Mutations in a nanobody modelled against an archaeal protein kinase

The target is an archaeal non-specific serine/threonine protein kinase, possibly a single domain of it: MIKLSQGAEAILYKDNAAVIKERFSKAYRLQHLDDSLRKFRTRREAKVLTKLGEMDFPAPKMQSFSDKRMSIVMDFVPGETLKHVLKHGDEFHTFAKEIGQKVGILHKENIVHGDLTTSNMIVNKKNHQLTFIDFGLSSFSEKIEDKAVDLFLLDRALEGTHFEFYPEIFEDALKGYEETNPESKDIINRLEEVKKRGRNKKRD

The binder is a nanobody with this starting sequence: EVQLVESGGGLVQTGDSLRLSCAASGSNLSPKEAAWFRQAPGKQRELVARVILDGATLYADFAKVRFTISRDTAKQTVYLQMSSLRPEDTAVYYCAVDKGNDAYWGQGTQVTVSS

This is the structural model for those sequences.
Amino acid sequence: MIKLSQGAEAILYKDNAAVIKERFSKAYRLQHLDDSLRKFRTRREAKVLTKLGEMDFPAPKMQSFSDKRMSIVMDFVPGETLKHVLKHGDEFHTFAKEIGQKVGILHKENIVHGDLTTSNMIVNKKNHQLTFIDFGLSSFSEKIEDKAVDLFLLDRALEGTHFEFYPEIFEDALKGYEETNPESKDIINRLEEVKKRGRNKKRD
Amino acid sequence: EVQLVESGGGLVQTGDSLRLSCAASGSNLSPKEAAWFRQAPGKQRELVARVILDGATLYADFAKVRFTISRDTAKQTVYLQMSSLRPEDTAVYYCAVDKGNDAYWGQGTQVTVSS
């Protein structure tokens, strides 16, 4: 079992063709609160991954989860992060459109990813499709505001990481989004309001 | 076991049209995403077109005007309609159909476009 990475709340291990995501304890929390939070977040992620599997959405297939270990076992997604692919290439239009199409499918099914960055998107080397990973901040929501905030996170991530292709990369994503989400007009209108609030706060 | 059978390739003239087919057979497969790729001699395999799980389509730049991908889920068949063919379209064309985070691949069908 090989450690792949460690984030703020979880460690990723690779064991053959599986990935084990384990949420570790935080010593600064009260033990009872810490146990409850880790259990809740693990169960929520497992529910989202289960729904994604039922949709045949390109995401890690969950194999199992454990309340006791605060862990999820899922398939390894082979390939490069889209972040890496875009930084070492000059073709972005087709990738951008595919991002938008797949985010639109998530939002149509009332799934908010919560961390839409190109580091959480794998260009799968076996089937060449764009596969989304790390649903650790994901949730179910019917709210147009939550979906608009999800798009805003994508917009900010694309500008920050791939500014040489910005704003065109995000504009192409919105075109793909409009193809797959019937509510897209309302959500994109709300996104413009979310952008205004974000710019005003930064100026303060 | 799922097998993919590509057909419709052959030798054609510049300006001709071809329709490639990719039929899935074997166990119950309900492909949500499917794609056509091509590989010319000495080059890497490249995406031609993809249909994603919601039925939306993606095309490489060279294909988006002249080629159309479609899917008939009842027949478990994926098509690539190619028009206005050029010598640079000469390649082996492969279909791929999703298998979770893996894919079934066909053996390919040769398309040769002469001047």

The site comprises a helical face running from target Thr94 to Lys108, a loop around Asp56 and Phe57, and a strand-and-loop segment from Asn124 to Thr131. Numbering is sequential along each chain, not by an antibody scheme. Nothing here is measured: all structures and binding outcomes are computed. Each candidate adds binder mutations to the reference, the best design so far.

Candidate 1. p.Gly100Phe/p.Ala103Lys alters CDR3, where Gly100 grazes target Asn127 and Gln129, and Ala103 rests on target Asn127. According to the prediction, the variant binds far worse than the reference. No reliable pose emerges; the larger side chains may crowd this polar segment.

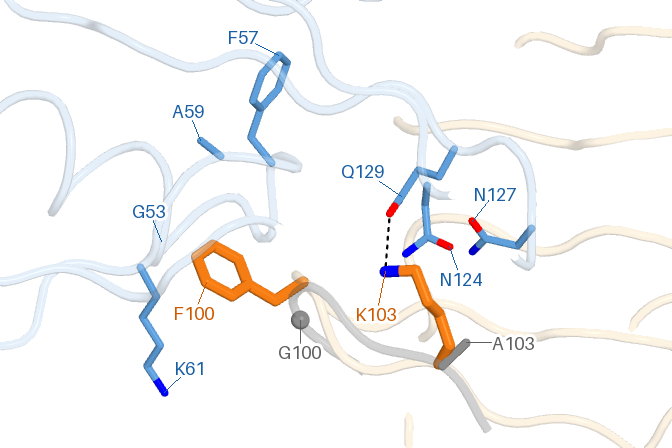
p.Gly100Phe/p.Ala103Lys near target Asn127 and Gln129, with old side chains gray, new ones orange and target residues blue. In every panel, a dashed line is a polar contact in that particular model; the discussion ignores those that don't recur across predictions.

Candidate 2. p.Leu53Trp/p.Gly100Met replaces CDR2 Leu53, which lies against target Phe57 and Ile105, along with the lightly engaged Gly100. Relative to the reference, predicted binding deteriorates sharply. The binder cannot be placed confidently. Tryptophan may overfill a hydrophobic patch that accommodates leucine, though methionine could also be responsible.

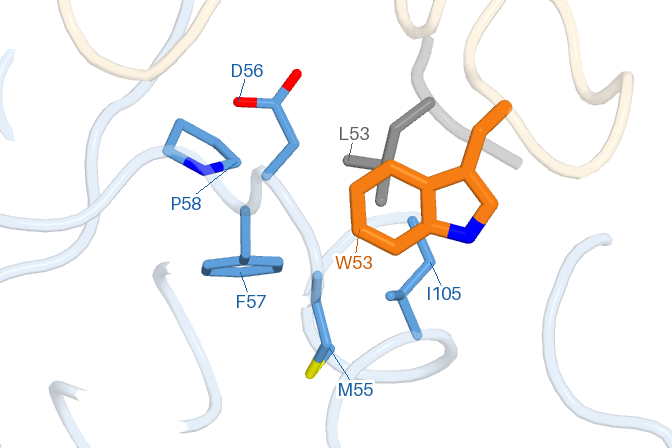
p.Leu53Trp with target Phe57 and Ile105.

Candidate 3. p.Thr57Ser/p.Leu58Phe changes CDR2 Thr57, whose backbone hydrogen-bonds to target Gln101, and Leu58, which sits against target Thr94, Lys97, Glu98 and Gln101. The mutations severely compromise predicted affinity, leaving the pose uncertain. Serine retains the backbone groups, so a poor fit of the aromatic ring against the helix seems the likelier cause.

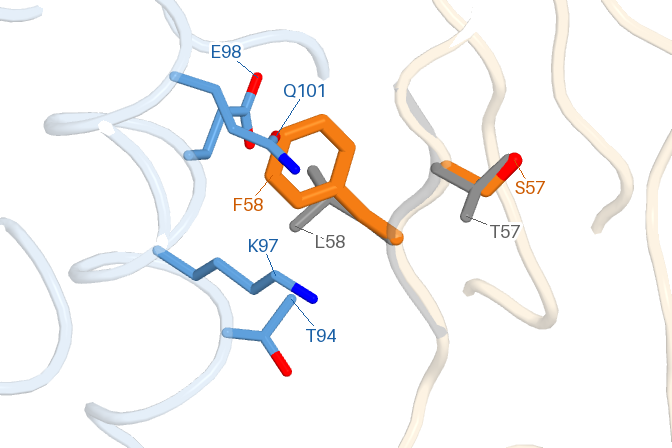
p.Thr57Ser/p.Leu58Phe overlaid on the reference pose, with target Thr94, Lys97, Glu98 and Gln101.

Candidate 4. p.Arg50Tyr/p.Leu58Gln/p.Asp98Asn affects the helix contact at Leu58, the hydrogen bonds from CDR2 Arg50 to the backbone of target Asn127 and His128, and that from CDR3 Asp98 to target Gln129. All told, the variant is expected to bind much more weakly. No dependable complex is obtained. Tyrosine probably cannot reproduce arginine's bonding, and glutamine makes position 58 polar.

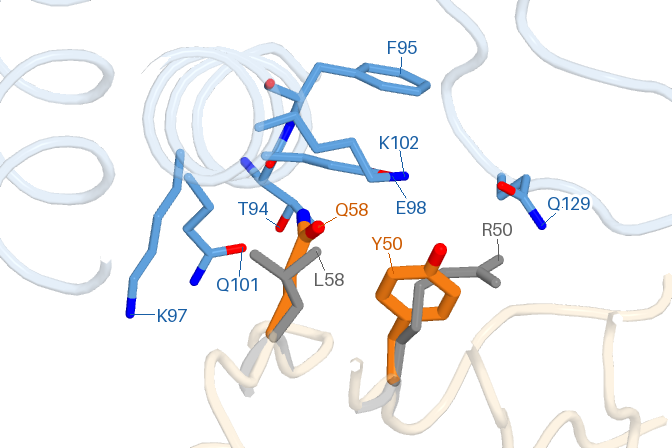
p.Arg50Tyr/p.Leu58Gln overlaid on the reference pose, with target Lys97, Glu98, Gln101 and Gln129.

Candidate 5. p.Ile52Ser/p.Leu58His/p.Asn101Gly replaces Leu58 and CDR2 Ile52, both touching target Gln101, and CDR3 Asn101, whose backbone bonds to target Asn124. With these mutations, the binder's modelled hold loosens greatly. Its placement is unresolved, plausibly because aliphatic packing is lost while glycine makes CDR3 more flexible.

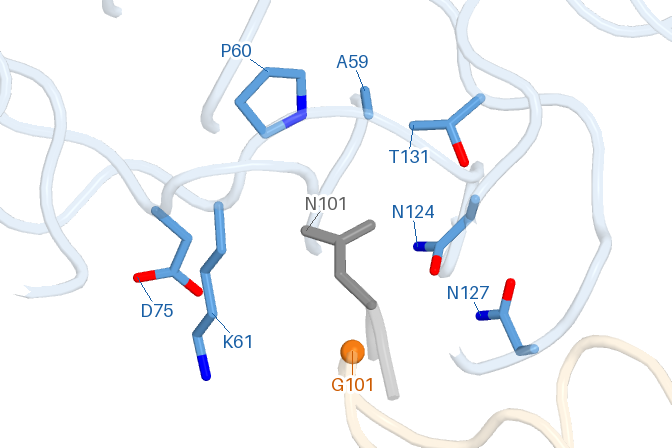
p.Asn101Gly overlaid on the reference pose, with target Ala59, Lys61 and Asn124.

Candidate 6. p.Ile52Val/p.Leu58Asn/p.Asn101Leu varies the same residues, which contact the target helix and target Asn124. The prediction has this variant binding far worse than the reference, without a credible pose. Valine and asparagine may cover the helix less well, while leucine removes a polar group from CDR3.

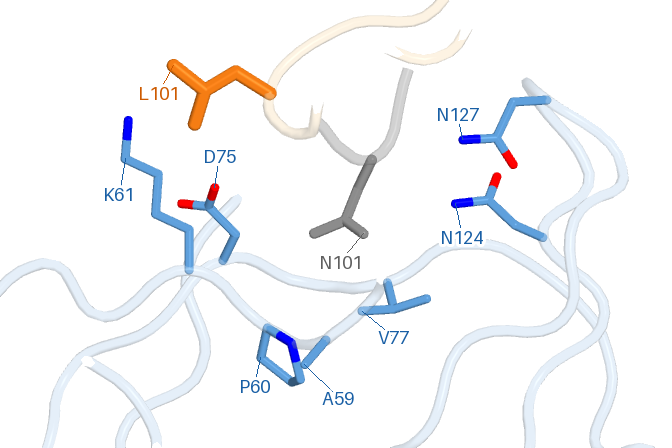
p.Asn101Leu overlaid on the reference pose, with target Ala59, Val77 and Asn124.

Candidate 7. p.Ile52Thr/p.Gly100Asn/p.Asn101Gly alters Ile52, beside target Gln101, and the CDR3 pair facing target Asn124, Asn127 and Gln129. Against the reference, computed binding deteriorates steeply. No trustworthy contacts can be assigned; a smaller, more polar residue 52 or a changed loop shape could be the cause.

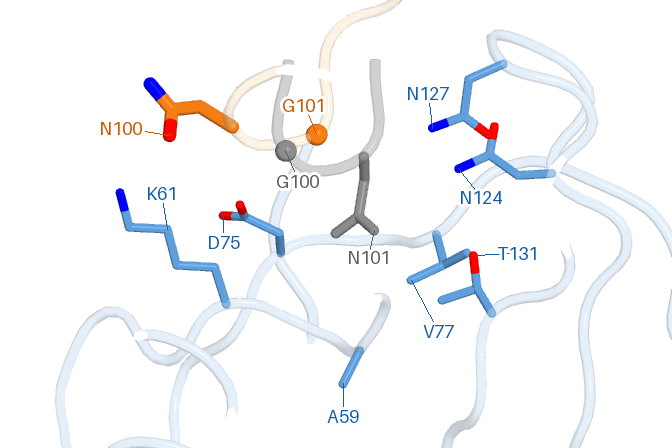
p.Gly100Asn/p.Asn101Gly overlaid on the reference pose, with target Lys61, Asn124 and Asn127.

Candidate 8. p.Lys32Arg/p.Thr57His/p.Tyr59His changes CDR1 Lys32, which leans on target Asp56, and CDR2 Thr57 and Tyr59, whose backbones bond to target Gln101 and Thr94, respectively. The mutations heavily compromise predicted affinity. Arg32 forms a salt bridge with target Asp56 and His57 keeps the backbone bond, but His59 only brushes target Thr94. Binder Leu53 trades target Ile105 for Asp56, suggesting that lost hydrophobic packing may outweigh the new ion pair.

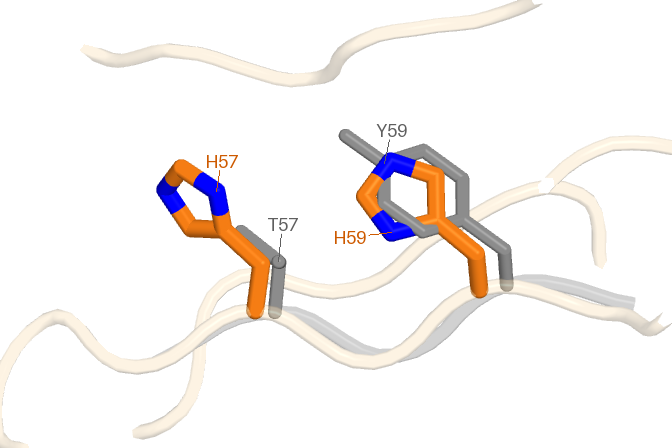
p.Thr57His/p.Tyr59His, with no target residue near enough to be drawn.

Candidate 9. p.Arg50Tyr/p.Ala56Thr replaces Arg50, bonded to the backbone of target Asn127 and His128, and CDR2 Ala56, which touches target Gln101. Overall, the variant binds much more weakly in the model, and its pose is uncertain. Sharing Tyr50 with candidate 4 suggests that the arginine matters, although neither candidate isolates it.

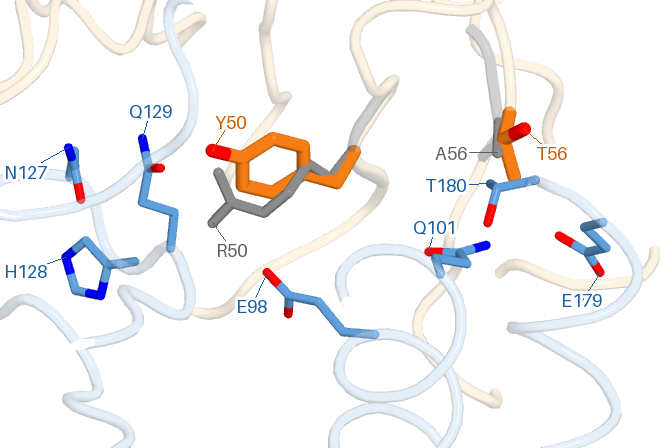
p.Arg50Tyr/p.Ala56Thr overlaid on the reference pose, with target Gln101, Asn127 and His128.

Candidate 10. p.Glu33Asp/p.Leu53Tyr alters CDR1 Glu33, which pairs with target Lys102 despite the nearby like charge of target Glu98, and Leu53, on target Phe57 and Ile105. Given these mutations, the binder's hold is predicted to loosen greatly. No convincing pose results. Aspartate may fall short of the lysine, and tyrosine, like tryptophan, may be too bulky.

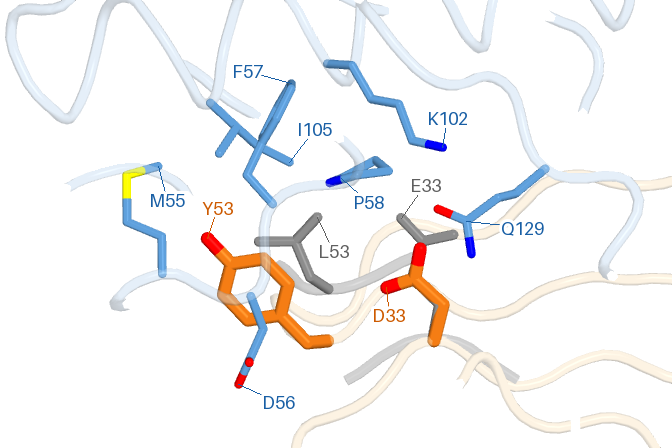
p.Glu33Asp/p.Leu53Tyr overlaid on the reference pose, with target Phe57, Lys102 and Ile105.

Candidate 11. p.Ser30Pro/p.Asp98Ser/p.Gly100Asn changes CDR1 Ser30, which has no stable target contact, Asp98, bonded to target Gln129, and Gly100, which skims target Asn127 and Gln129. According to the prediction, the variant binds better, and it becomes the reference. Ser98 hydrogen-bonds to both target Asn127 and Gln129, Asn100 grazes target Lys61, and Pro30 remains unengaged. Binder Ala103 and Trp105 gain packing on target Lys126, and Trp105 also on Asn127, while binder Tyr59 loses its backbone bond and Asp102 its salt bridge to target Lys126. A small hydroxyl side chain may seat CDR3 better, though proline could help by stiffening CDR1.

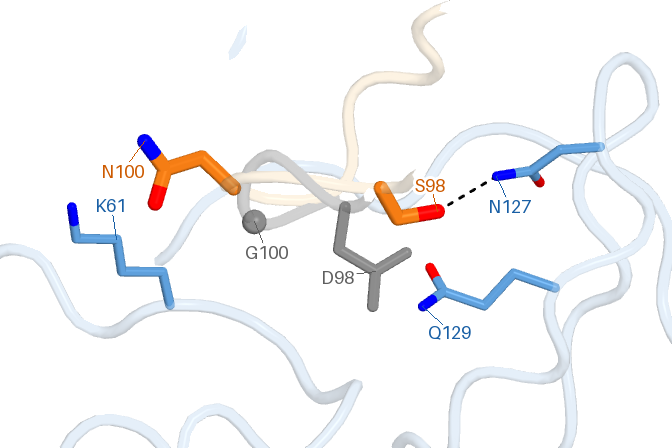
p.Asp98Ser/p.Gly100Asn with target Lys61, Asn127 and Gln129.

Candidate 12. p.Arg50Asp/p.Asp54Met replaces Arg50, now bonded to the backbone of target Asn127, and CDR2 Asp54, which touches target Ile105 and pairs with target Lys108. Relative to the new reference, predicted binding deteriorates drastically, with no reliable pose. Aspartate probably puts a repulsive charge near target Glu98, and methionine cannot form the salt bridge.

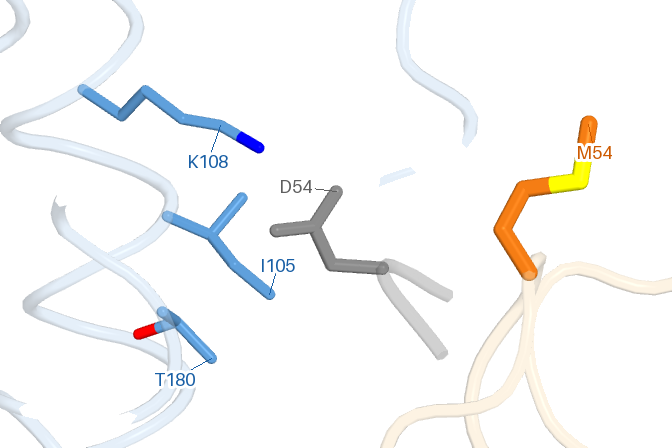
p.Asp54Met overlaid on the reference pose, with target Ile105 and Lys108.

Candidate 13. p.Lys32Thr/p.Ile52Phe/p.Asp54Lys alters Lys32, on target Asp56; Ile52, now on target Gln101 and Lys102; and Asp54, paired with target Lys108. The mutations badly compromise computed affinity. The binder's position is uncertain, but Lys54 would be expected to repel target Lys108, and Phe52 may crowd the helix.

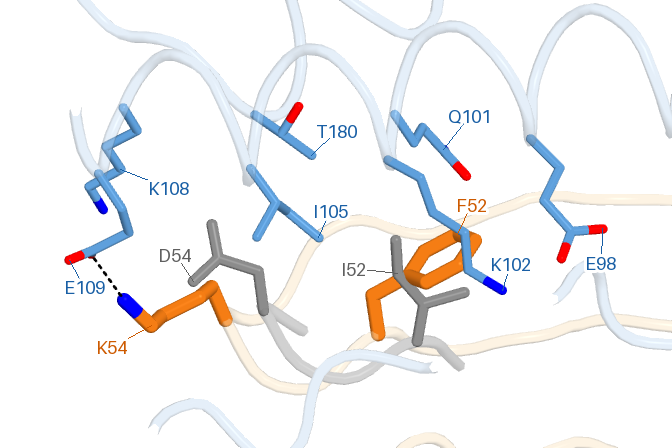
p.Ile52Phe/p.Asp54Lys with target Gln101, Lys102, Ile105 and Lys108.

Candidate 14. p.Ile52Leu/p.Asp54Gly/p.Ser98Asp changes Ile52 and Asp54, both on the target helix, and reverts Ser98, bonded to target Asn127 and Gln129. In sum, the variant is predicted to bind far more weakly. Leu52 preserves the packing, but Gly54 makes no lasting contact, and Asp98 bonds to target Asn127 while merely touching Gln129. Binder Leu58 also loses contact with target Gln101. The missing salt bridge to target Lys108 is a likely contributor.

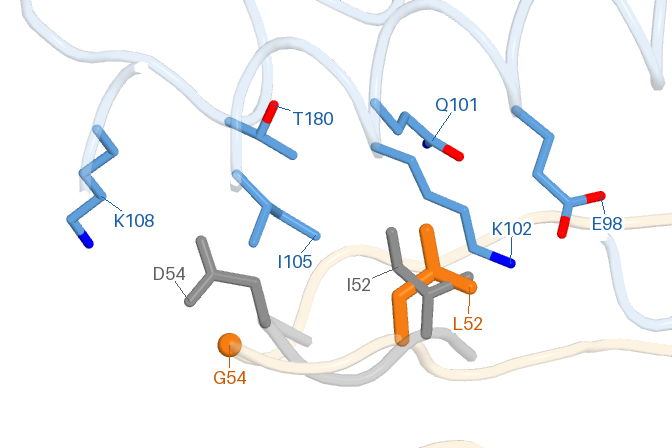
p.Ile52Leu/p.Asp54Gly with target Gln101, Lys102, Ile105 and Lys108.

Candidate 15. p.Lys32Ile/p.Leu58Ile replaces Lys32, against target Asp56, and Leu58, against target Thr94, Lys97, Glu98 and Gln101. With both present, the binder's predicted hold tightens, and the variant becomes the reference. Ile58 keeps the same partners, whereas Ile32 scarcely reaches target Asp56. In the binder framework, Leu47 gains contact with target Thr94 and Phe37 leaves target His128. Isoleucine may fit the helix better, but the contacts do not clearly explain the gain.

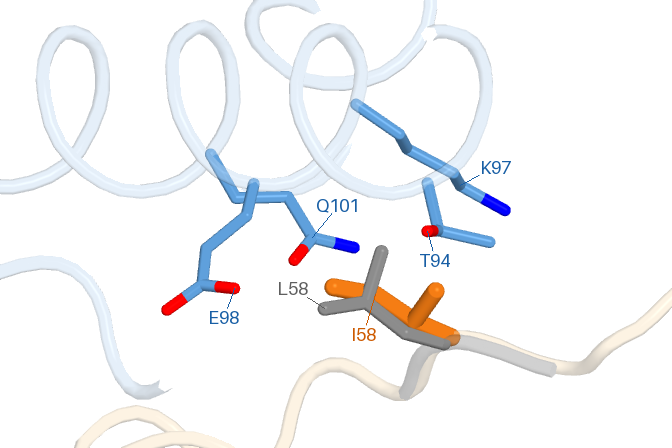
p.Leu58Ile with target Thr94, Lys97, Glu98 and Gln101.

The best design overall carries p.Ser30Pro/p.Lys32Ile/p.Leu58Ile/p.Asp98Ser/p.Gly100Asn. It has a confidently modelled interface and is predicted to bind far better than the starting nanobody: EVQLVESGGGLVQTGDSLRLSCAASGSNLPPIEAAWFRQAPGKQRELVARVILDGATIYADFAKVRFTISRDTAKQTVYLQMSSLRPEDTAVYYCAVSKNNDAYWGQGTQVTVSS

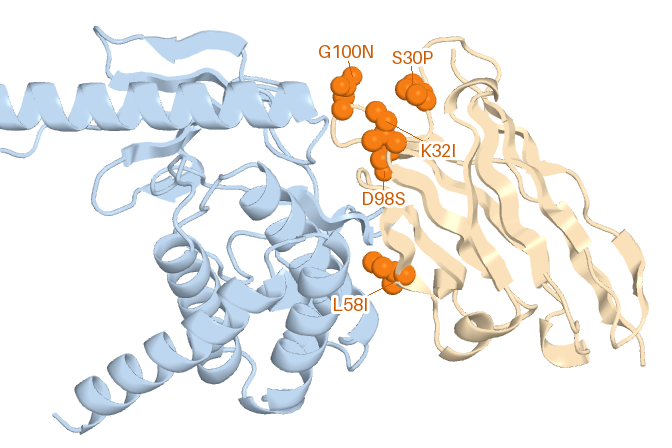
The final complex, with the target pale blue, the binder pale orange and side chains differing from the start as orange spheres.

Because mutations always come in combination, single-position preferences are inferences. Along the target helix, the predictions favor medium-sized aliphatic binder residues: Ile52 against Gln101 and Lys102, Leu53 against Ile105 and the loop residue Phe57, and Ile58 against Thr94, Lys97, Glu98 and Gln101. They also favor complementary charges, with binder Glu33, Arg50, Asp54 and Asp102 forming salt bridges in the final model to target Lys102, Glu98, Lys108 and Lys126, respectively.

The target segment from Asn124 to Gln129 appears to suit hydrogen bonding from binder Arg50, Ser98, Asn101 and Trp105, with a small Ala103 packed alongside. A salt bridge to target Asp56 seems dispensable. The predictions disfavor combinations that put aromatic residues at binder positions 52, 53 or 58, polar residues at 52 or 58, or bulky hydrophobic residues at 100, and those that replace Asn101 or remove or reverse the charge at 50 or 54.